# An antibody Fv against a MazG catalytic core

The binder covered a largely helical patch, and the loop running between two of its helices, on the putative catalytic core domain of a MazG NTP pyrophosphohydrolase from Bacillales. The structures and binding effects here were all predicted by computation, not observed in experiments.

Target sequence: MHQVNKAVFEERERQNEKWGRQKHSYLRWYTILGEEVGEVAEALQQDMVNAKSTDADDLYKELIQVAAVASAFAEQVKSESKR

Starting Fv: VH: EVQLVQSGPELKKPGASVKVSCKASGYTFTYSLINWVRQAPGQGLEWMGWILINNRKSTYADDFKGRFVFSLDTSVSTAYLQISSLKAEDTAVYYCERMSREDNWGQGTLVTVSS VL: DIQVTQSPSSLSASVGDRVTITCITSTDIGYLLNWYQQKPGKVPKLLISGADNLFPGVPSRFSGSGSGTDFTLTISSLQPEDVATYYCLQDGDLPFTFGQGTKVEIK

Binder residues are marked HC (heavy chain) or LC (light chain), and unmarked residues are the target's. Numbering is sequential along each chain. Each trial was built on and compared with the template, the best design up to that point.

## CDR-H1 and the acidic helix

Trial 1 made the replacements HC Y27R + LC S49Y. The tyrosine had rested against E35, while the framework serine only grazed K23. I'd call the pair neutral for predicted binding, and the template stayed. Neither new side chain could be placed reliably, so whether the arginine found a nearby glutamate remained open.

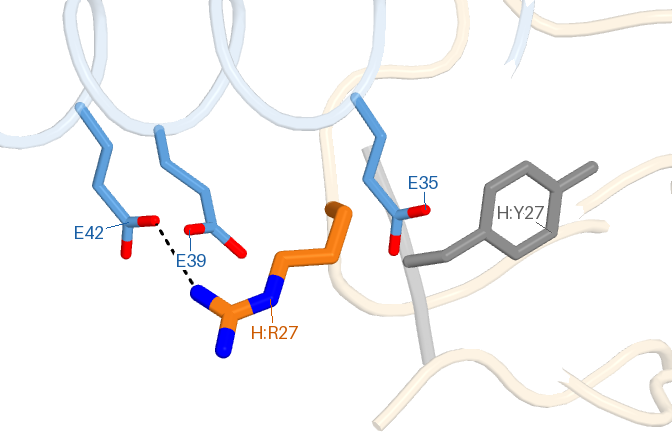
HC Y27R near E35, E39 and E42, with the old side chain gray, the new one orange and target residues blue. The close-ups each come from a single predicted structure, whose polar contacts are dashed; the discussion ignores those that don't recur across predictions.

Trial 2 was HC S32A + HC L33G. The serine had hydrogen-bonded to E35, and the leucine lay against L27. Once these were introduced, the modelled interaction weakened. The resulting pose was uncertain, but losing the hydroxyl, the hydrophobic contact or both could account for it.

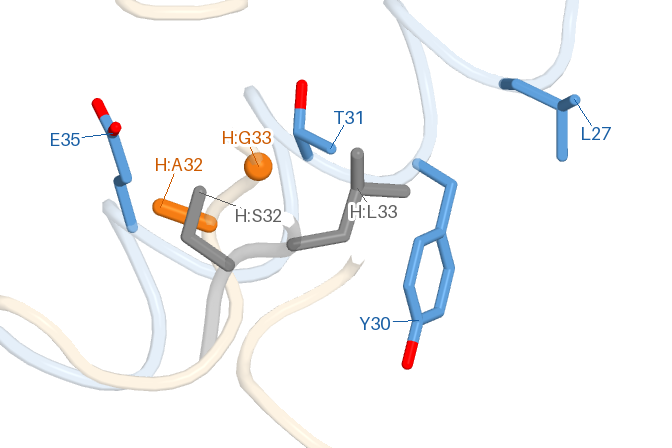
HC S32A + HC L33G with L27, Y30, T31 and E35.

In trial 3, HC L33V + LC G50E changed that same leucine and a glycine whose backbone hydrogen-bonded to K23. The predicted grip was about as before, and the template was kept. There was no dependable pose to inspect, though valine may preserve some hydrophobic contact that glycine cannot.

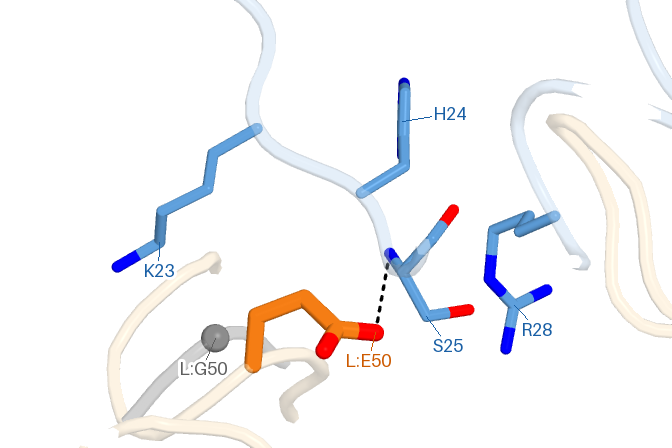
LC G50E beside K23, H24, S25 and R28.

Trial 4 brought HC T28Q + HC S100N. The threonine had touched G38; the serine, in CDR-H3, hydrogen-bonded to E35 and, through its backbone, to R28. Predicted binding improved, making this the template. HC Q28 stretched along E35, G38 and E39 to hydrogen-bond with E42. HC N100 kept the serine's bonds and added one to the T31 backbone, along with contact with I32. Longer polar side chains plausibly covered the helix better, although their shares could not be separated.

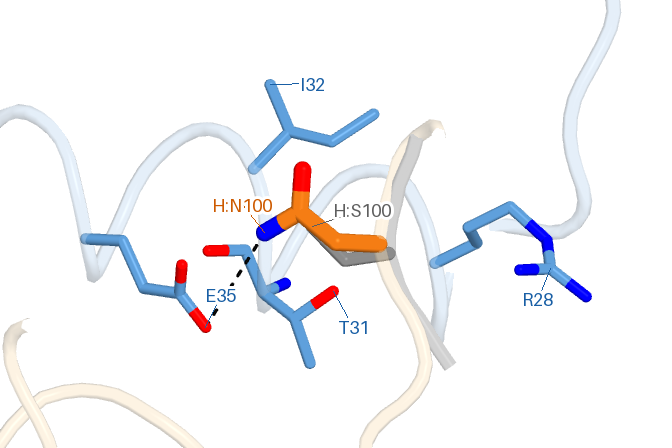
HC S100N among R28, T31, I32 and E35.

## The tyrosines of CDR-L1 and CDR-H1

Trial 5 combined HC S32L + LC Y31G. Besides the serine bonded to E35, this removed a tyrosine that lay against K23 and E80 and hydrogen-bonded to Q76 and E80. Predicted affinity went down sharply. The model gave no trustworthy pose, but glycine cannot stand in for that ring and hydroxyl, and leucine is a poor partner for a carboxylate.

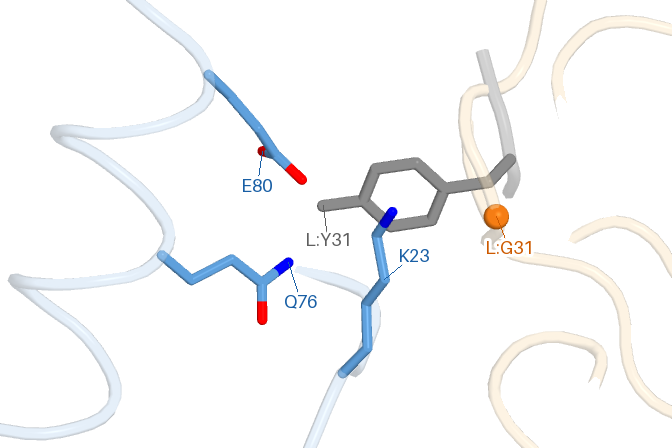
LC Y31G facing K23, Q76 and E80.

Trial 6, HC Y27N + HC Q28N, shortened the tyrosine on E35 and the glutamine that reached E42. Here the call was that predicted binding was down. The new positions were unresolved; my guess is that the asparagines fell short of the helix.

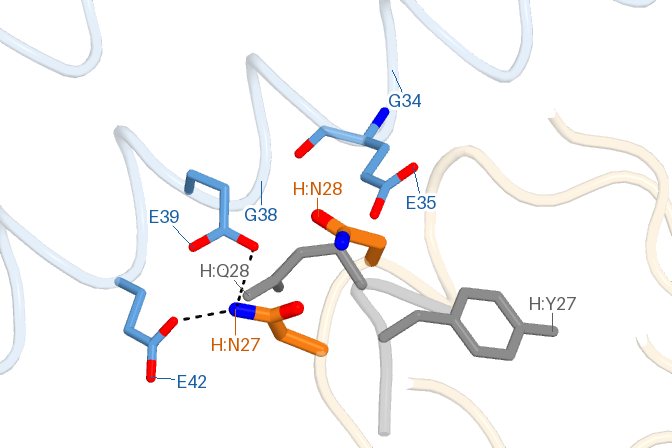
HC Y27N + HC Q28N along G34, E35, G38, E39 and E42.

Trial 7 was HC Y31A + HC N100D. The ring had covered G34, V37, G38 and A41, and the asparagine engaged R28, T31, I32 and E35. I'd call this a heavy loser for predicted binding. With the pose in doubt, I could only infer why: aspartate put a negative charge where a donor had served E35, and alanine gave up the ring's coverage.

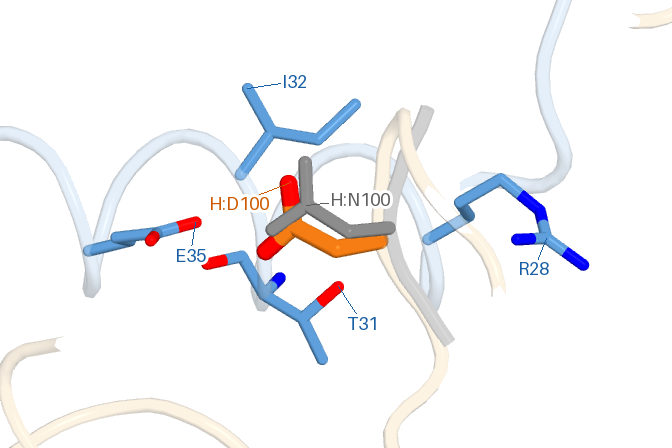
HC N100D with R28, T31, I32 and E35.

## Around the rim

Trial 8 made one replacement, LC L94E, at a CDR-L3 leucine with no stable target contact. With it, the modelled interaction strengthened, and this became the template. The glutamate itself only brushed L27. Elsewhere, HC R101 gained a salt bridge to E36, LC L32 met H24 and LC N53 bonded to the W19 backbone. The hydrogen bonds from HC S32 to E35 and LC D91 to S25 disappeared, as did close contact between LC F96 and L27. The benefit therefore looked indirect, perhaps a small resettling of the Fv.

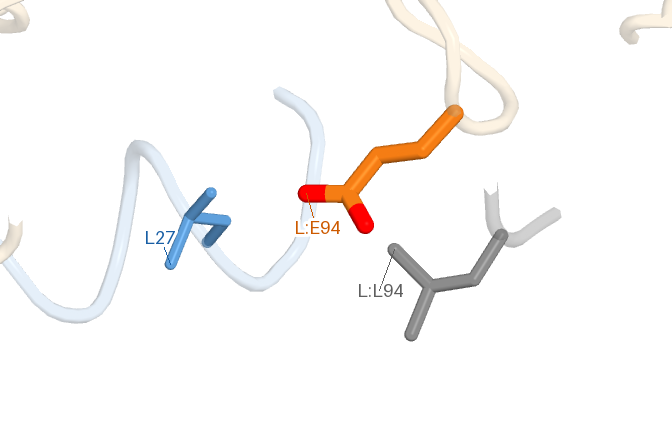
LC L94E near L27.

Trial 9, HC Y27G, isolated the tyrosine resting on E35. The predicted grip loosened. Glycine scarcely reached E35, HC S32 lost its contact there, and HC Q28 let go of E39 and E42. Small gains at V37 and T31 evidently did not compensate. A large side chain here probably braces CDR-H1, which would also fit arginine being tolerated in trial 1.

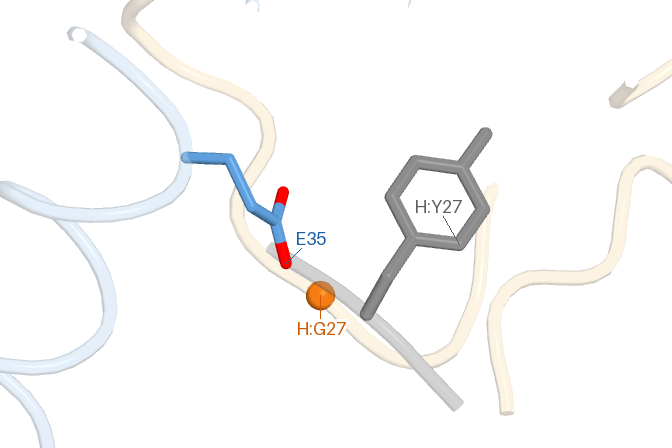
HC Y27G opposite E35.

Trial 10 paired HC Y31N + HC M99Y. By then the tyrosine touched G34 and G38, while the methionine lay against L27 and R28 with a backbone hydrogen bond to T31. Predicted binding improved, and the pair was carried forward. HC Y99 retained the methionine's contacts and added a hydrogen bond to S25. HC N31 touched only G34, and HC R101 lost its bridge to E36. A ring tipped with a hydroxyl plausibly suited that partly hydrophobic, partly polar spot, but neither replacement was tested alone.

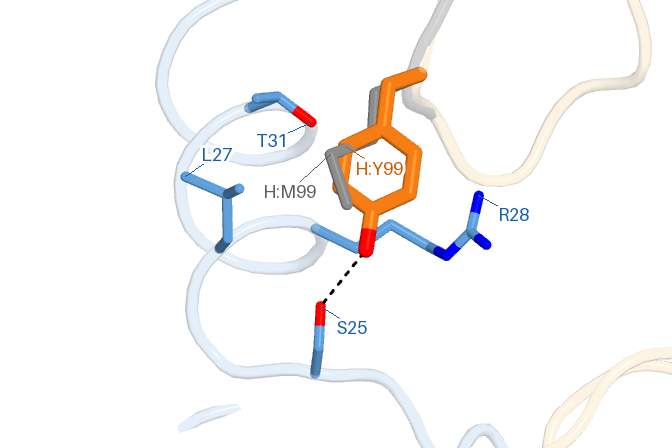
HC M99Y against S25, L27, R28 and T31.

In trial 11, LC P56I replaced a CDR-L2 proline lying against K18 and W19. Computed affinity went down. Isoleucine touched the same residues, but LC F55 came away from W19 and LC L32 from H24, while HC R101 regained E36 and LC Y31 settled against E80. Proline's rigidity may have mattered more than hydrophobic bulk, by holding its neighbor against the tryptophan.

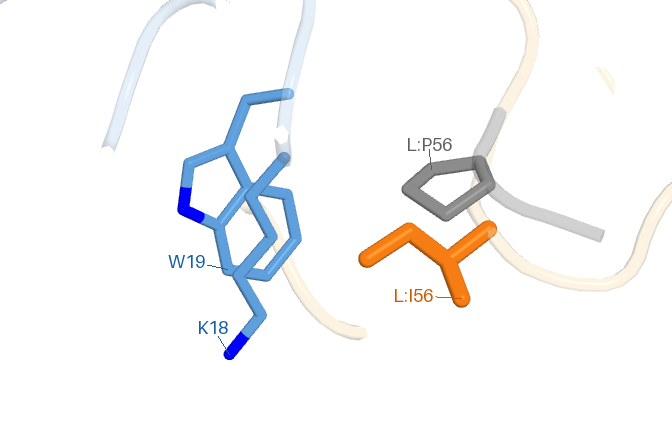
LC P56I beside K18 and W19.

## The third loops and their neighbors

Trial 12 was HC R101N + LC D91L. The arginine had run across W19 and I32 and hydrogen-bonded to Q15 and Q22; the aspartate formed a salt bridge with R28. The prediction was that binding was far down. No reliable pose emerged, but asparagine lacks arginine's reach and leucine cannot pair with R28, so either could have been costly.

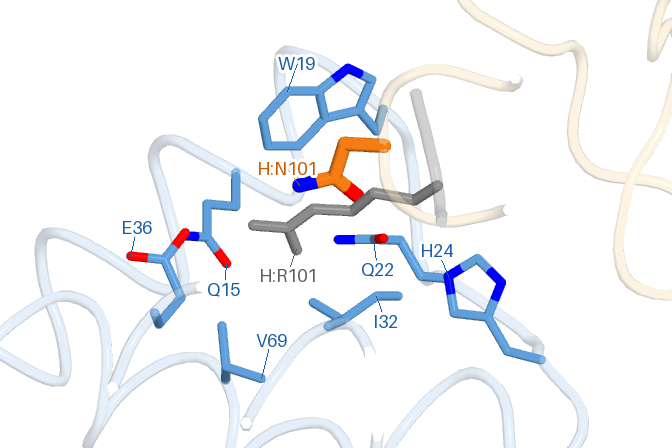
HC R101N amid Q15, W19, Q22, I32 and E36.

Trial 13, HC Q28S + HC N100S, revisited the glutamine bonded to E42 and the asparagine touching R28, I32 and E35. I'd call it neutral for predicted binding, and the template stood. The serines gave up E39, E42 and I32, but HC S100 still bonded to R28 and E35, and HC R101 traded Q22 for E36. The extra reach gained in trial 4 seemed dispensable in this background.

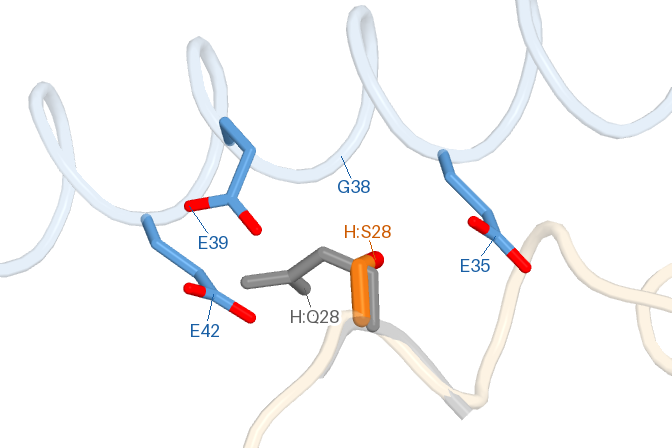
HC Q28S alongside E35, G38, E39 and E42.

Trial 14 introduced HC S32R + LC F96Y, where the serine touched E35 and the phenylalanine just skimmed L27. The modelled interaction weakened greatly. The arginine did form a salt bridge with E35, and the tyrosine remained marginal. However, HC Y27 and HC Q28 both lost E35, and the latter also lost E39. I suspect the bulky arginine crowded its neighbors off the helix, though the light-chain replacement may have contributed.

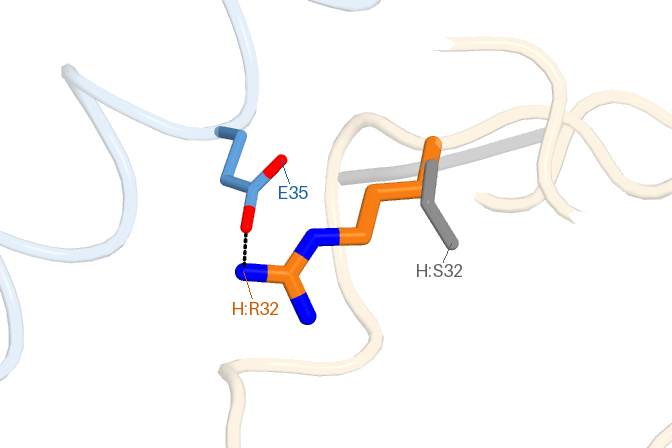
HC S32R at E35.

## The flanking loops and the E35 contacts

Trial 15 altered the binder by HC T30K + LC G92A, at positions without lasting target contacts. Its predicted grip tightened, and this became the template. Neither new residue made a lasting contact either, so the interface did not explain the gain. Attraction of the lysine toward the acidic helix, or stiffening of CDR-L3 by alanine, would be conjecture.

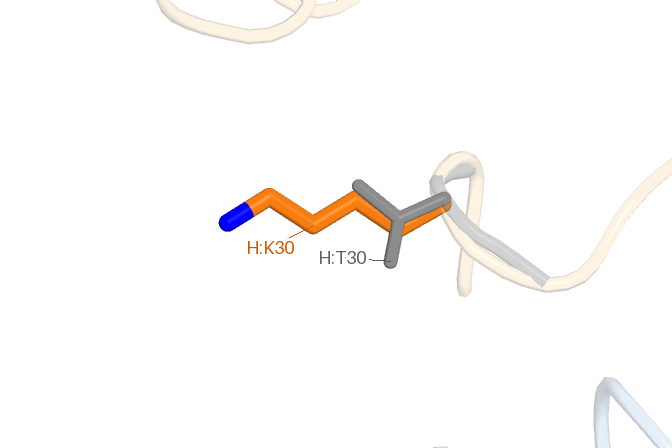
HC T30K, with no target residue close enough to be drawn.

Trial 16 was HC R98K + LC P56L, changing an arginine salt-bridged to E35 and the proline against W19. Predicted binding declined steeply. Lysine kept the bridge, yet HC Y27 and HC Q28 slipped off E35, and the latter off E39. The leucine touched K18 instead of W19. Losing the proline had already hurt in trial 11, so I could not blame the lysine alone, though arginine's broader head may help organize the E35 site.

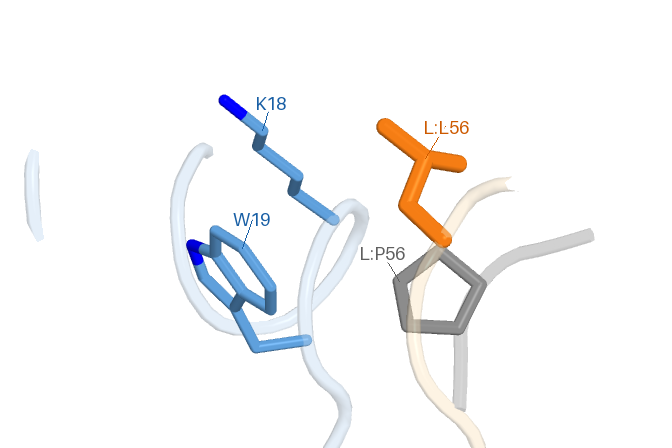
LC P56L next to K18 and W19.

Trial 17 combined HC Y27N + LC Y31W. The first tyrosine rested on E35; the second lay against K23 and hydrogen-bonded to Q76 and E80. Predicted affinity fell a long way. The asparagine made no stable contact, and HC Q28 lost E35, G38 and E39. Tryptophan kept K23 but neither hydrogen bond. New interactions at G34 and E36 apparently could not offset losses on both chains.

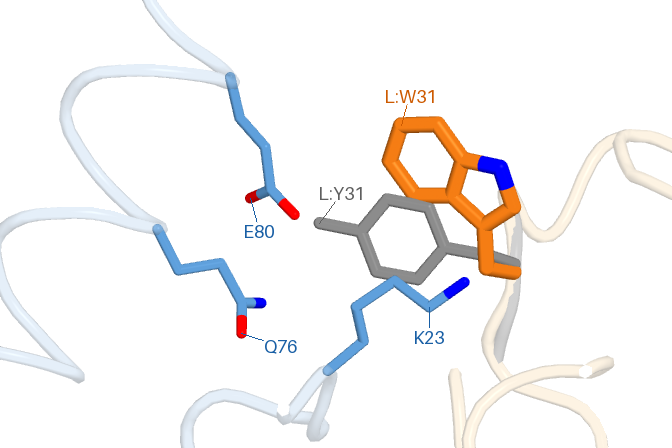
LC Y31W with K23, Q76 and E80.

## What the target asks of a binder

The best design came from trial 15 and carried HC T28Q + T30K + Y31N + M99Y + S100N and LC G92A + L94E. It was predicted to bind far better than the starting Fv, with a confidently modelled interface.

Final Fv: VH: EVQLVQSGPELKKPGASVKVSCKASGYQFKNSLINWVRQAPGQGLEWMGWILINNRKSTYADDFKGRFVFSLDTSVSTAYLQISSLKAEDTAVYYCERYNREDNWGQGTLVTVSS VL: DIQVTQSPSSLSASVGDRVTITCITSTDIGYLLNWYQQKPGKVPKLLISGADNLFPGVPSRFSGSGSGTDFTLTISSLQPEDVATYYCLQDADEPFTFGQGTKVEIK

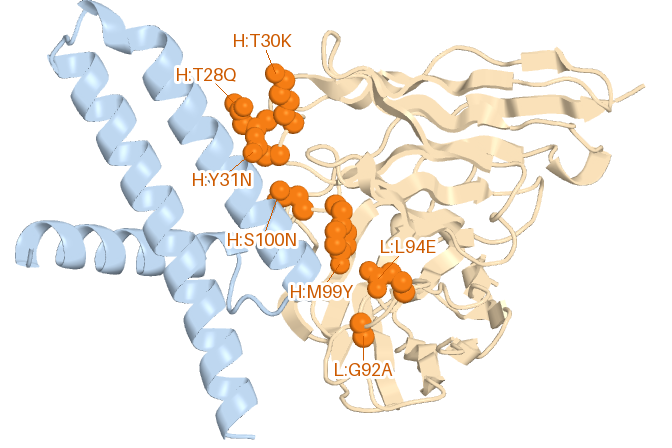
The final complex, with the target pale blue, the binder pale orange and side chains that differ from the start as orange spheres.

The predictions favored surrounding E35 with a large side chain at HC 27, a small serine at HC 32, arginine at HC 98 and a neutral hydrogen-bond donor, asparagine or serine, at HC 100. Glutamine at HC 28 reached E42 but appeared optional. L27 was covered by hydrophobic groups from HC L33, HC W50 and HC Y99, the last also bonding to S25.

Across the rest of the site, the favored designs kept HC R101 over W19 and I32, LC P56 and LC F55 against W19, LC D91 and LC D52 paired with R28 and K23, and the LC Y31 hydroxyl toward Q76 and E80. At the edge, they preferred glutamate to leucine at LC 94.

The clearest things to avoid, because each was tested alone, were stripping the side chain from HC 27 and replacing the LC 56 proline. Paired trials also argued, less decisively, against bulk at HC 32, an acid at HC 100, and giving up LC Y31, LC D91 or either CDR-H3 arginine. A new salt bridge did not guarantee better predicted binding when neighboring contacts were lost.